# Side-chain swaps in a minibinder against a Pseudomonas immunity protein

The binder covered a patch of β-strands and adjoining loops on an immunity 50 family protein from Pseudomonas. Aromatic side chains lay there among acidic and basic ones, and the 65-residue minibinder faced them with its own strands and loops.

Target sequence: MKFWNELDGSVFLSKVFSTPVPINAIELFGVSIDNDKNNMTIGFDIDEVPDVIPEKWSRTKFNTCRLGLEFGEVRELSMKNIPTSSKLKVEIKKTENSYLVDISTGVSVIRFTAKFVFLRGPTVYFNAERL

Starting binder sequence: GEREREVGDYRIYVRERRRGIYVFIVSPQHLYRFLFPPDDPLATLDASLEFALAFVDALRRLEAQ

In silico complex, binder last:
Amino acid sequence: MKFWNELDGSVFLSKVFSTPVPINAIELFGVSIDNDKNNMTIGFDIDEVPDVIPEKWSRTKFNTCRLGLEFGEVRELSMKNIPTSSKLKVEIKKTENSYLVDISTGVSVIRFTAKFVFLRGPTVYFNAERL
Amino acid sequence: GEREREVGDYRIYVRERRRGIYVFIVSPQHLYRFLFPPDDPLATLDASLEFALAFVDALRRLEAQ
Repeated sequence: MKFWNELDGSVFLSKVFSTPVPINAIELFGVSIDNDKNNMTIGFDIDEVPDVIPEKWSRTKFNTCRLGLEFGEVRELSMKNIPTSSKLKVEIKKTENSYLVDISTGVSVIRFTAKFVFLRGPTVYFNAERL
Repeated sequence: GEREREVGDYRIYVRERRRGIYVFIVSPQHLYRFLFPPDDPLATLDASLEFALAFVDALRRLEAQ
């Protein structure tokens, strides 16, 4: 998969960006595993910032775009060297029956398969560290 | 136990877990989640699937208007 816009849940993302948003490096802020649902949620920031401003953001100062991914029926989860301050490369490969997910940098890895994936957000906020 | 169905743009996943039956309904626009605890009348794989199919049917009818 090449763009966040290809994922289920991306309707609002497509409304606030004038061009497709490539799946690239992310700045991870959270990982959550719900063992009862067999779900995993990942929260992260992307480098791109929305350029089509909806009414609800018209009074919001922001320089950062935050997304989430919800994965259902997670299998074979491997996590190494998390937490990390490094940006991670994201690869999502759709297979016949599932998604193969690799989120990694040289030493940090989150790798698993999932039956489904759903995009959450975007949300926007101001990060003073980007100044 | 498990059940799985595809209806139009909707994927239905029914999964038996220790806290009851989870139902996930996934489409391009929405992800719906239901839990039927063990004492719920819908807490069987077939009953939960029947509920999910009816729910999707209703959503698709609204979208066709």

Every structure and binding effect described here was predicted by computation, not measured. Each step altered the working design, meaning the best binder so far. Residues belong to the binder unless identified as the target's.

## Step 1: Glu2Lys, Tyr13Phe and Ala64Arg

Glu2, on the first strand, lay near the target's like-charged Glu73. Tyr13, on the second, packed against target Lys115 and Phe116, while helical Ala64 made no lasting contact. The predicted effect of the three swaps on affinity was detrimental, and they were discarded.

Phe13 kept both contacts, and neither Lys2 nor Arg64 engaged the target steadily. The contacts did not explain the loss.

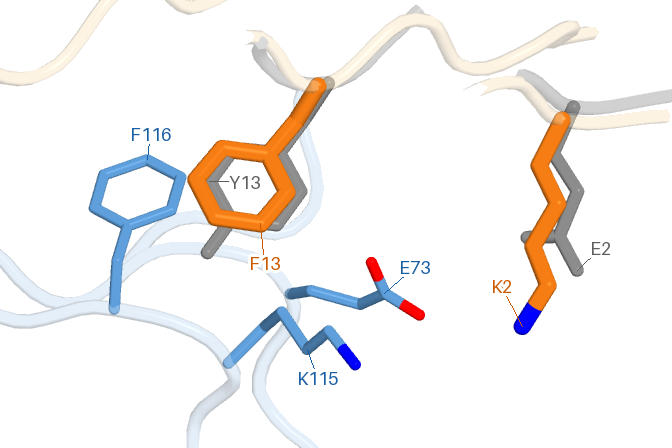
Tyr13Phe and Glu2Lys near target Glu73, Lys115 and Phe116, with old side chains gray, new ones orange and target residues blue. Throughout, dashed lines are the polar contacts of just the one model drawn; the discussion ignores those that don't recur across predictions.

## Step 2: Tyr13Phe

This swap alone removed the hydroxyl from the ring lying against target Lys115 and Phe116. Following Tyr13Phe, predicted binding was essentially unaltered, and tyrosine stayed.

Phe13 packed only on Phe116. The hydroxyl appeared dispensable, suggesting that the loss in step 1 involved the other swaps.

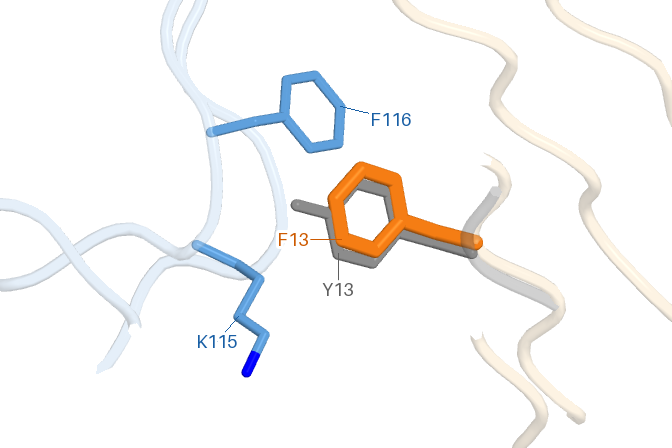
Tyr13Phe beside target Lys115 and Phe116.

## Step 3: Val26Ile

Val26, on the third strand, rested against target Asp8 and Phe116. The complex bearing Val26Ile was predicted to be about as tight as before, so valine remained.

Ile26 kept both contacts and also reached target Phe118. There seemed to be room for a slightly larger hydrophobic group, but no reward for it.

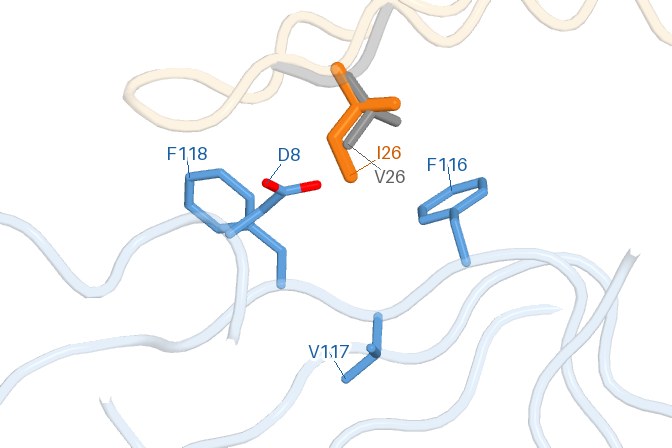
Val26Ile with target Asp8, Phe116, Val117 and Phe118.

## Step 4: Tyr22Ala

Tyr22, also on the third strand, packed against the target's loop residues Asp36 and Lys37. In the model, Tyr22Ala seemed unfavorable to binding, and it was dropped.

Ala22 only grazed Lys37. Arg17, Phe24 and Arg33 picked up packing contacts, but these apparently could not replace a broad ring lying against the loop.

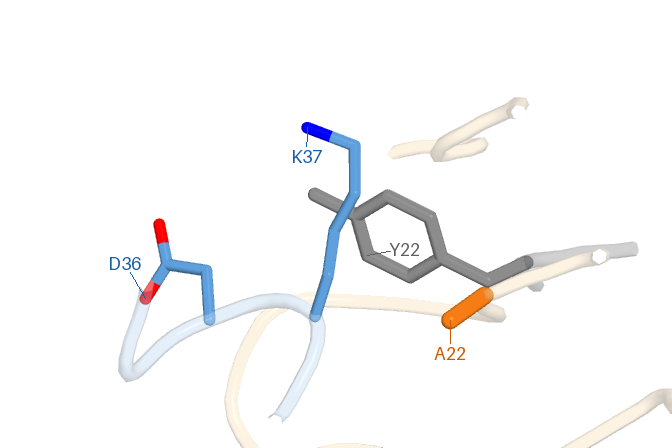
Tyr22Ala beside target Asp36 and Lys37.

## Step 5: Phe24Thr

Phe24, in the middle of the third strand, packed on target Asn39 and Phe116. The computed effect of Phe24Thr on affinity was detrimental, so phenylalanine stayed.

Thr24 retained only Phe116, and nearby Leu31 lost its contact with target Glu70. The small polar side chain probably left the center of the interface underfilled.

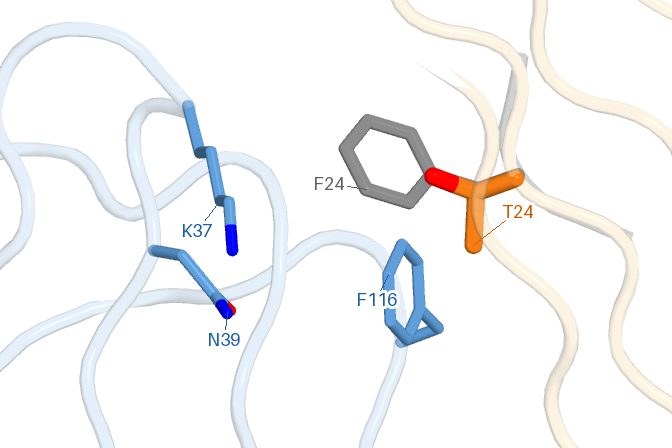
Phe24Thr with target Lys37, Asn39 and Phe116.

## Step 6: Glu4Arg, Val26His and Pro28Asn

Glu4, on the first strand, brushed target Lys115, and Val26 packed on target Asp8 and Phe116. Pro28, in a loop, shared a backbone hydrogen bond with target Gly9. Following the three swaps, predicted binding was greatly reduced, and none was kept.

No reliable bound arrangement emerged, so new contacts could not be assigned. A polar histidine against Phe116 was one possible cause, but no swap was isolated.

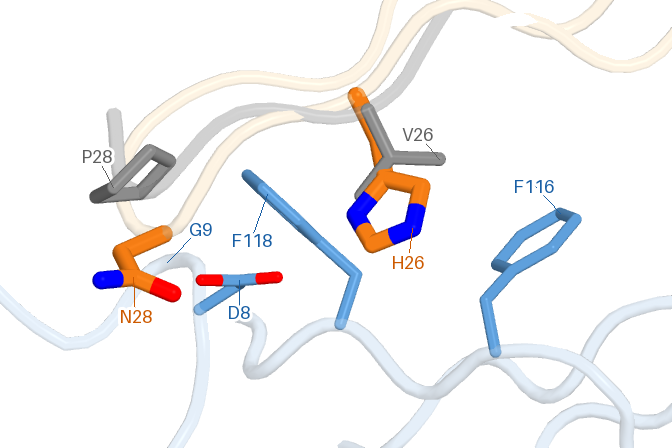
Pro28Asn and Val26His, laid onto the earlier design's pose, with target Asp8, Gly9, Phe116 and Phe118.

## Step 7: Phe24Ile

Here an aliphatic side chain replaced the ring touching target Asn39 and Phe116. The complex bearing Phe24Ile was predicted to be looser, and the swap was rejected.

Like threonine, isoleucine touched only Phe116, and Leu31 again lost target Glu70. Hydrophobicity alone thus seemed insufficient, and the ring's reach or flat shape probably mattered.

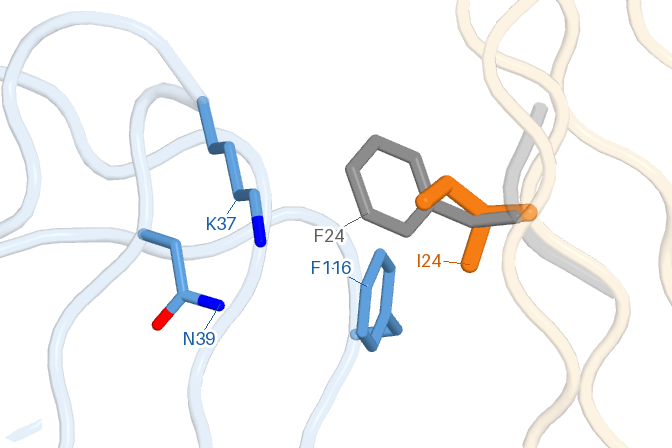
Phe24Ile with target Lys37, Asn39 and Phe116.

## Step 8: Arg33Glu

Arg33, on the fourth strand, formed a salt bridge with target Glu70 but lay close to the positive target residues Lys37 and Arg120. In the model, Arg33Glu seemed strongly favorable to binding, and it entered the working design.

Glu33 formed a salt bridge with Lys37, although it now sat near the like-charged Glu70. Arg17 and Tyr22 gained hydrogen bonds to target Asp36, while Arg18 lost its salt bridge there. The surroundings were probably positive on balance, so an acid suited them better even at the cost of the original ion pair.

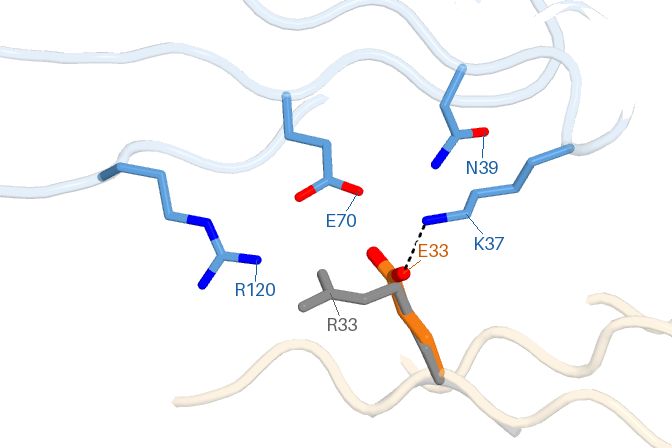
Arg33Glu among target Lys37, Asn39, Glu70 and Arg120.

## Step 9: Gln29Asp

Gln29, in the loop after the third strand, only skimmed target Val11 and Phe118. No appreciable effect on affinity was predicted for Gln29Asp, and glutamine remained.

Asp29 touched the same residues just as lightly, which probably left the added charge little to influence.

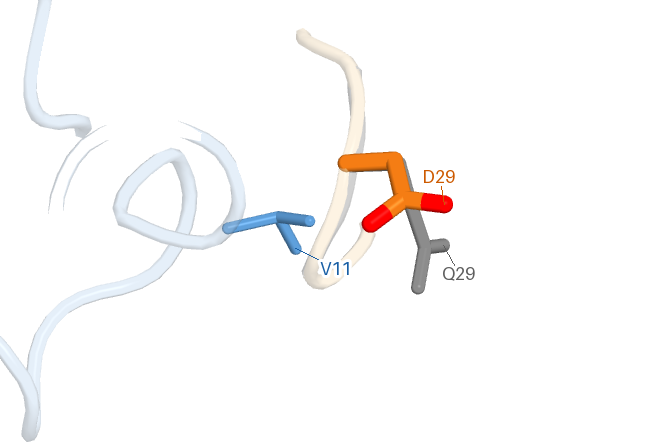
Gln29Asp near target Val11.

## Step 10: Tyr13Trp

This swap enlarged the ring packed against target Lys115 and Phe116. Following Tyr13Trp, modelled binding was reduced, so tyrosine stayed.

Trp13 packed only on Phe116. Phenylalanine had lost Lys115 without penalty in step 2, so the bulk of the indole was the more plausible problem.

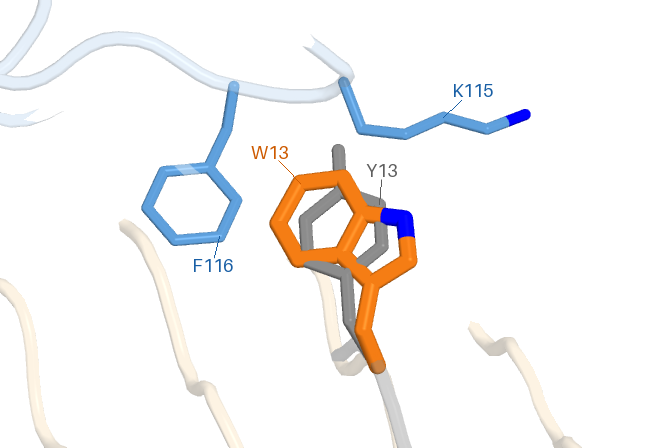
Tyr13Trp beside target Lys115 and Phe116.

## Step 11: Arg17Thr, Pro28Asn and Gln29Tyr

Arg17, on the second strand, packed on target Asp36 and hydrogen-bonded to its backbone. Pro28 bonded to target Gly9, and Gln29 skimmed target Val11 and Phe118. The complex bearing all three swaps was predicted to be much looser, and they were discarded.

Thr17 scarcely reached Asp36, Asn28 kept the backbone bond, and Tyr29 packed on Val11. Arg15 lost its salt bridge to target Glu73, and Tyr22 its hydrogen bond to Asp36. Removing proline may also have relaxed the loop, but the causes could not be separated.

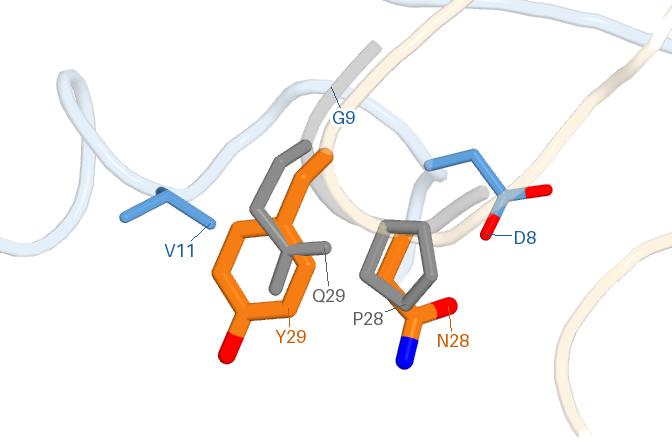
Pro28Asn and Gln29Tyr with target Asp8, Gly9 and Val11.

## Step 12: Arg17Gly

This swap removed the whole side chain that packed on target Asp36 and bonded to its backbone. In the model, Arg17Gly seemed favorable to binding, and it was carried forward.

Gly17 made only glancing contact, but Arg15 took over the backbone hydrogen bond and packed on target Lys37 and Asn38. Glycine may have made room for this neighbor to settle against the loop, a fit that the threonine variant in step 11 had not fully achieved.

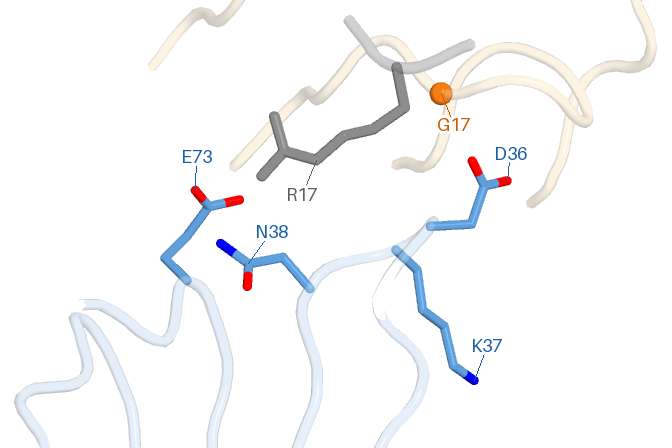
Arg17Gly with target Asp36, Lys37, Asn38 and Glu73.

## Step 13: Arg19Trp, Phe24Ile and Gln29Arg

Arg19, in a loop, formed salt bridges with target Asp34 and Asp36, along with a backbone hydrogen bond to Asp36. Phe24 packed on target Lys37, Asn39 and Phe116, and Gln29 skimmed target Val11 and Phe118. The predicted effect of these swaps on affinity was severely detrimental, and none was retained.

Trp19 still packed on Asp36 but lost the polar bonds, Ile24 kept only Phe116, and Arg29 packed on Val11. Phe24Ile had already fared poorly alone, and uncoupling the two aspartates plausibly added to the damage.

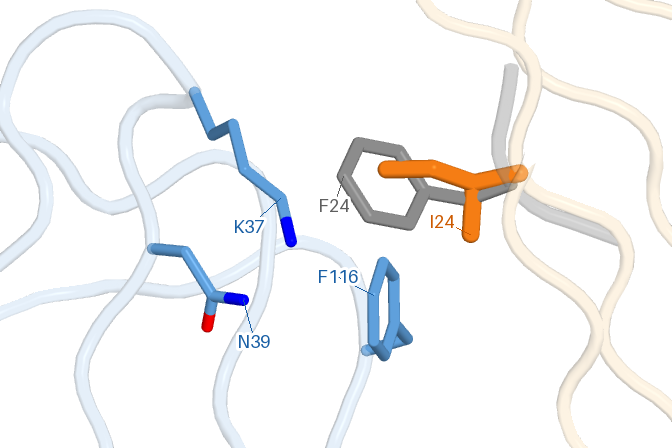
Phe24Ile with target Lys37, Asn39 and Phe116.

## Step 14: Ser27Pro

Ser27, at the end of the third strand, lightly touched target Asp8 and Phe118. Following Ser27Pro, predicted binding was sharply reduced, so serine stayed.

Pro27 still grazed Phe118, and so small a change in contacts hardly explained the result. Proline lacks an amide hydrogen and restricts the backbone, so it may have distorted the approach to Pro28, which bonded to target Gly9.

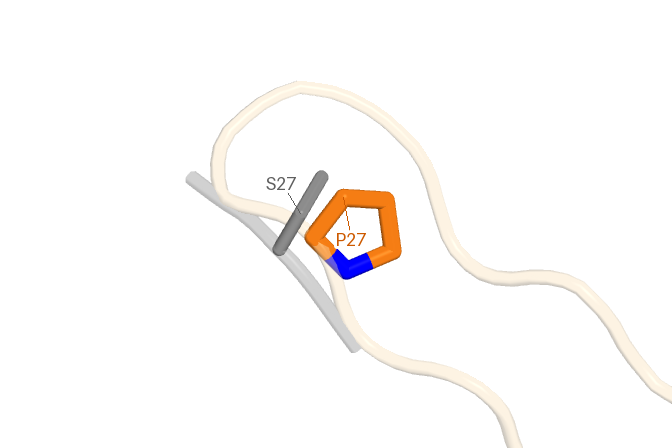
Ser27Pro, with no target residue close enough to be drawn.

## Step 15: Val26Thr

Val26 now packed on target Phe116 alone, and the swap exchanged one of its methyl groups for a hydroxyl. The complex bearing Val26Thr was predicted to be far looser, and valine was kept.

The variant had no dependable bound arrangement. Because threonine resembles valine in shape, and isoleucine had been tolerated, polarity was the likely fault: burying a hydroxyl without a partner is costly.

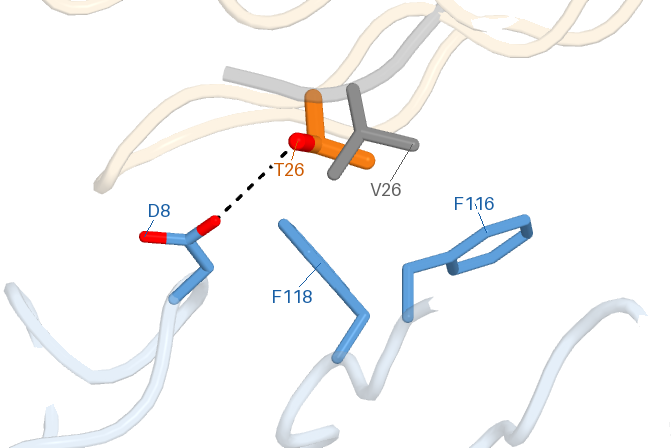
Val26Thr with target Asp8, Phe116 and Phe118.

## Step 16: Arg15His, Gln29Glu and Asp39Ser

Arg15, on the second strand, bonded to the backbone of target Asp36, packed on target Lys37 and Asn38, and formed a salt bridge with target Glu73. Gln29 skimmed target Val11 and Phe118, while Asp39, in a loop, had no stable contact. In the model, the three swaps together seemed favorable to binding, and all joined the working design.

His15 preserved the contacts with Asp36, Lys37 and Asn38, and replaced the salt bridge with packing and a hydrogen bond to Glu73. Tyr13 and Phe24 also gained packing on Glu73, although Phe24 lost target Asn39. Glu29 packed on Val11, and Ser39 remained unengaged. The compact imidazole may have allowed closer packing around Glu73, but no single swap could be credited.

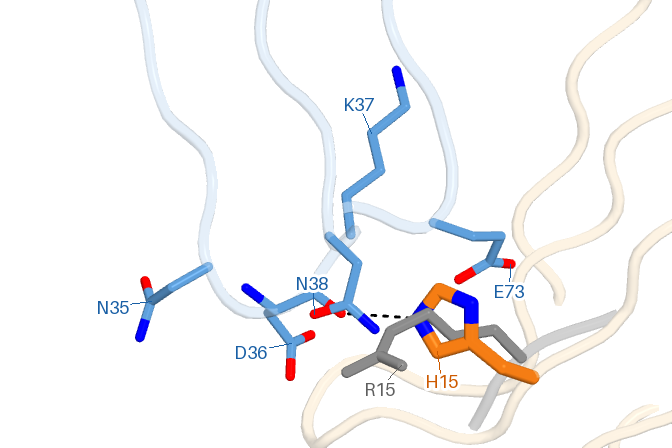
Arg15His with target Asn35, Asp36, Lys37, Asn38 and Glu73.

## Step 17: Glu4Ser

Glu4 had by now formed a salt bridge with target Lys115. The predicted effect of Glu4Ser on affinity was negligible, and glutamate remained.

Ser4 made no persistent contact, while Arg11 gained a salt bridge with target Asp8. Either the new pair compensated, or the old one had contributed little, as is common for ion pairs exposed to water.

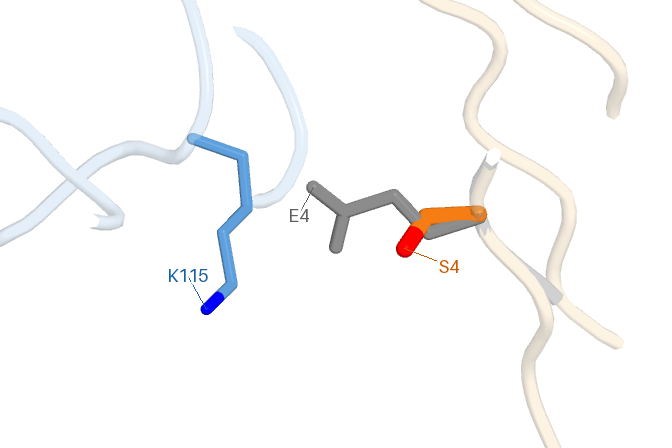
Glu4Ser near target Lys115.

## Step 18: Phe24Val, Val26His and Ser27Thr

Phe24 packed on target Lys37, Glu73 and Phe116, Val26 shared Phe116, and Ser27 brushed target Asp8 and Phe118. Following these third-strand swaps, computed binding was greatly reduced, and they were rejected.

Val24 and His26 each packed only on Phe116, while Thr27 behaved like serine. Tyr13 lost a hydrogen bond to the backbone of target Lys115. Although no swap was isolated, the result fitted the earlier penalties for shrinking position 24 and making position 26 polar.

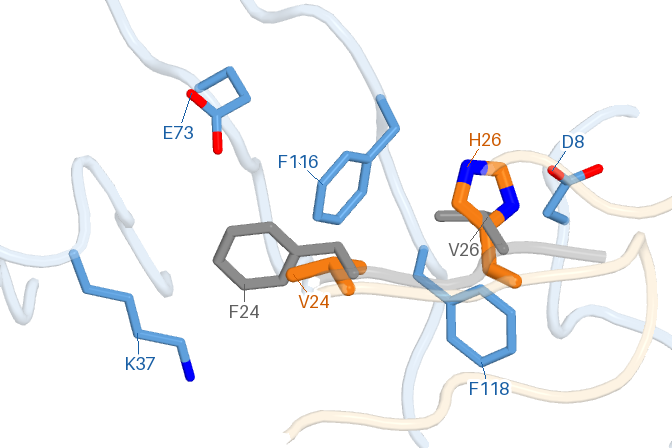
Phe24Val and Val26His with target Asp8, Lys37, Glu73, Phe116 and Phe118.

## Step 19: His15Pro

His15 hydrogen-bonded to target Glu73 and the backbone of target Asp36, and packed on target Lys37, Asn38 and Glu73. The complex bearing His15Pro was predicted to be much looser, so histidine stayed.

Pro15 retained only packing on Glu73. Tyr13 lost Glu73 and its bond to target Lys115, and Glu2 lost a salt bridge with target Arg75. Proline could not supply the hydrogen bonds and probably disturbed the strand as well.

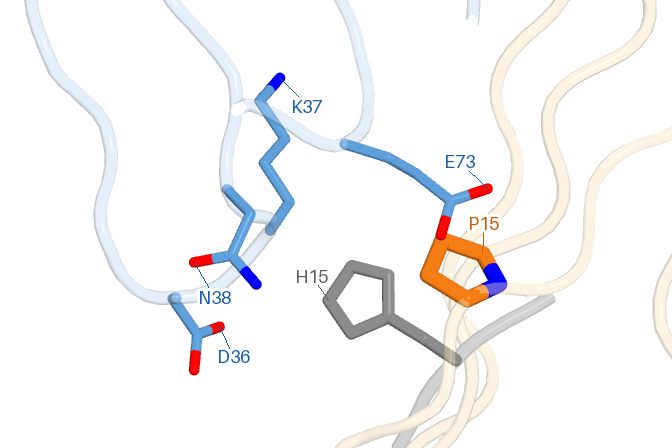
His15Pro with target Asp36, Lys37, Asn38 and Glu73.

## What the target wants from a binder

The best design came from step 16 and carried Arg15His, Arg17Gly, Gln29Glu, Arg33Glu and Asp39Ser. It was predicted to bind far better than the starting design, with a confidently modelled interface.

Final binder sequence: GEREREVGDYRIYVHEGRRGIYVFIVSPEHLYEFLFPPSDPLATLDASLEFALAFVDALRRLEAQ

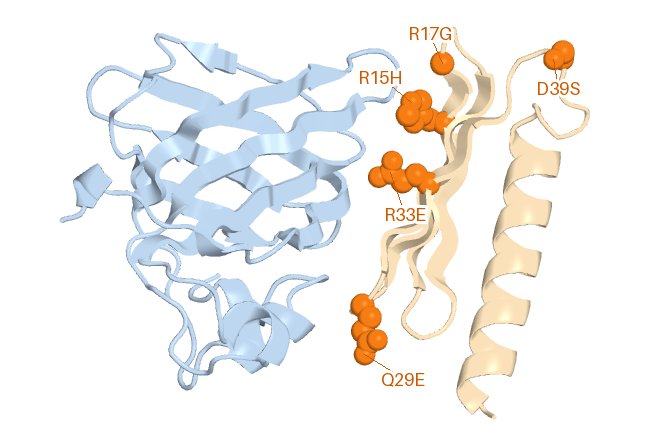
The final complex, with the target pale blue, the binder pale orange and side chains that differ from the start shown as orange spheres.

Around target Phe116, the predictions favored a hydrophobic cluster: phenylalanine at 24, valine or isoleucine at 26, and tyrosine or phenylalanine at 13. Leu31 completed the cluster but was never varied.

Along the target's stretch from Asp34 to Asn38, they favored tyrosine at 22, a hydrogen-bonding histidine or arginine at 15, and glycine over arginine at 17. Arg19 paired with both target aspartates, though it was never changed alone. The largest predicted gain came from an acid at 33, facing target Lys37. Positions 4 and 29 each tolerated a change of charge, and the backbone of Pro28 held target Gly9.

The predictions argued against smaller side chains at 22 and 24, a polar one at 26, tryptophan at 13, arginine at 33, and proline at the strand positions 15 and 27.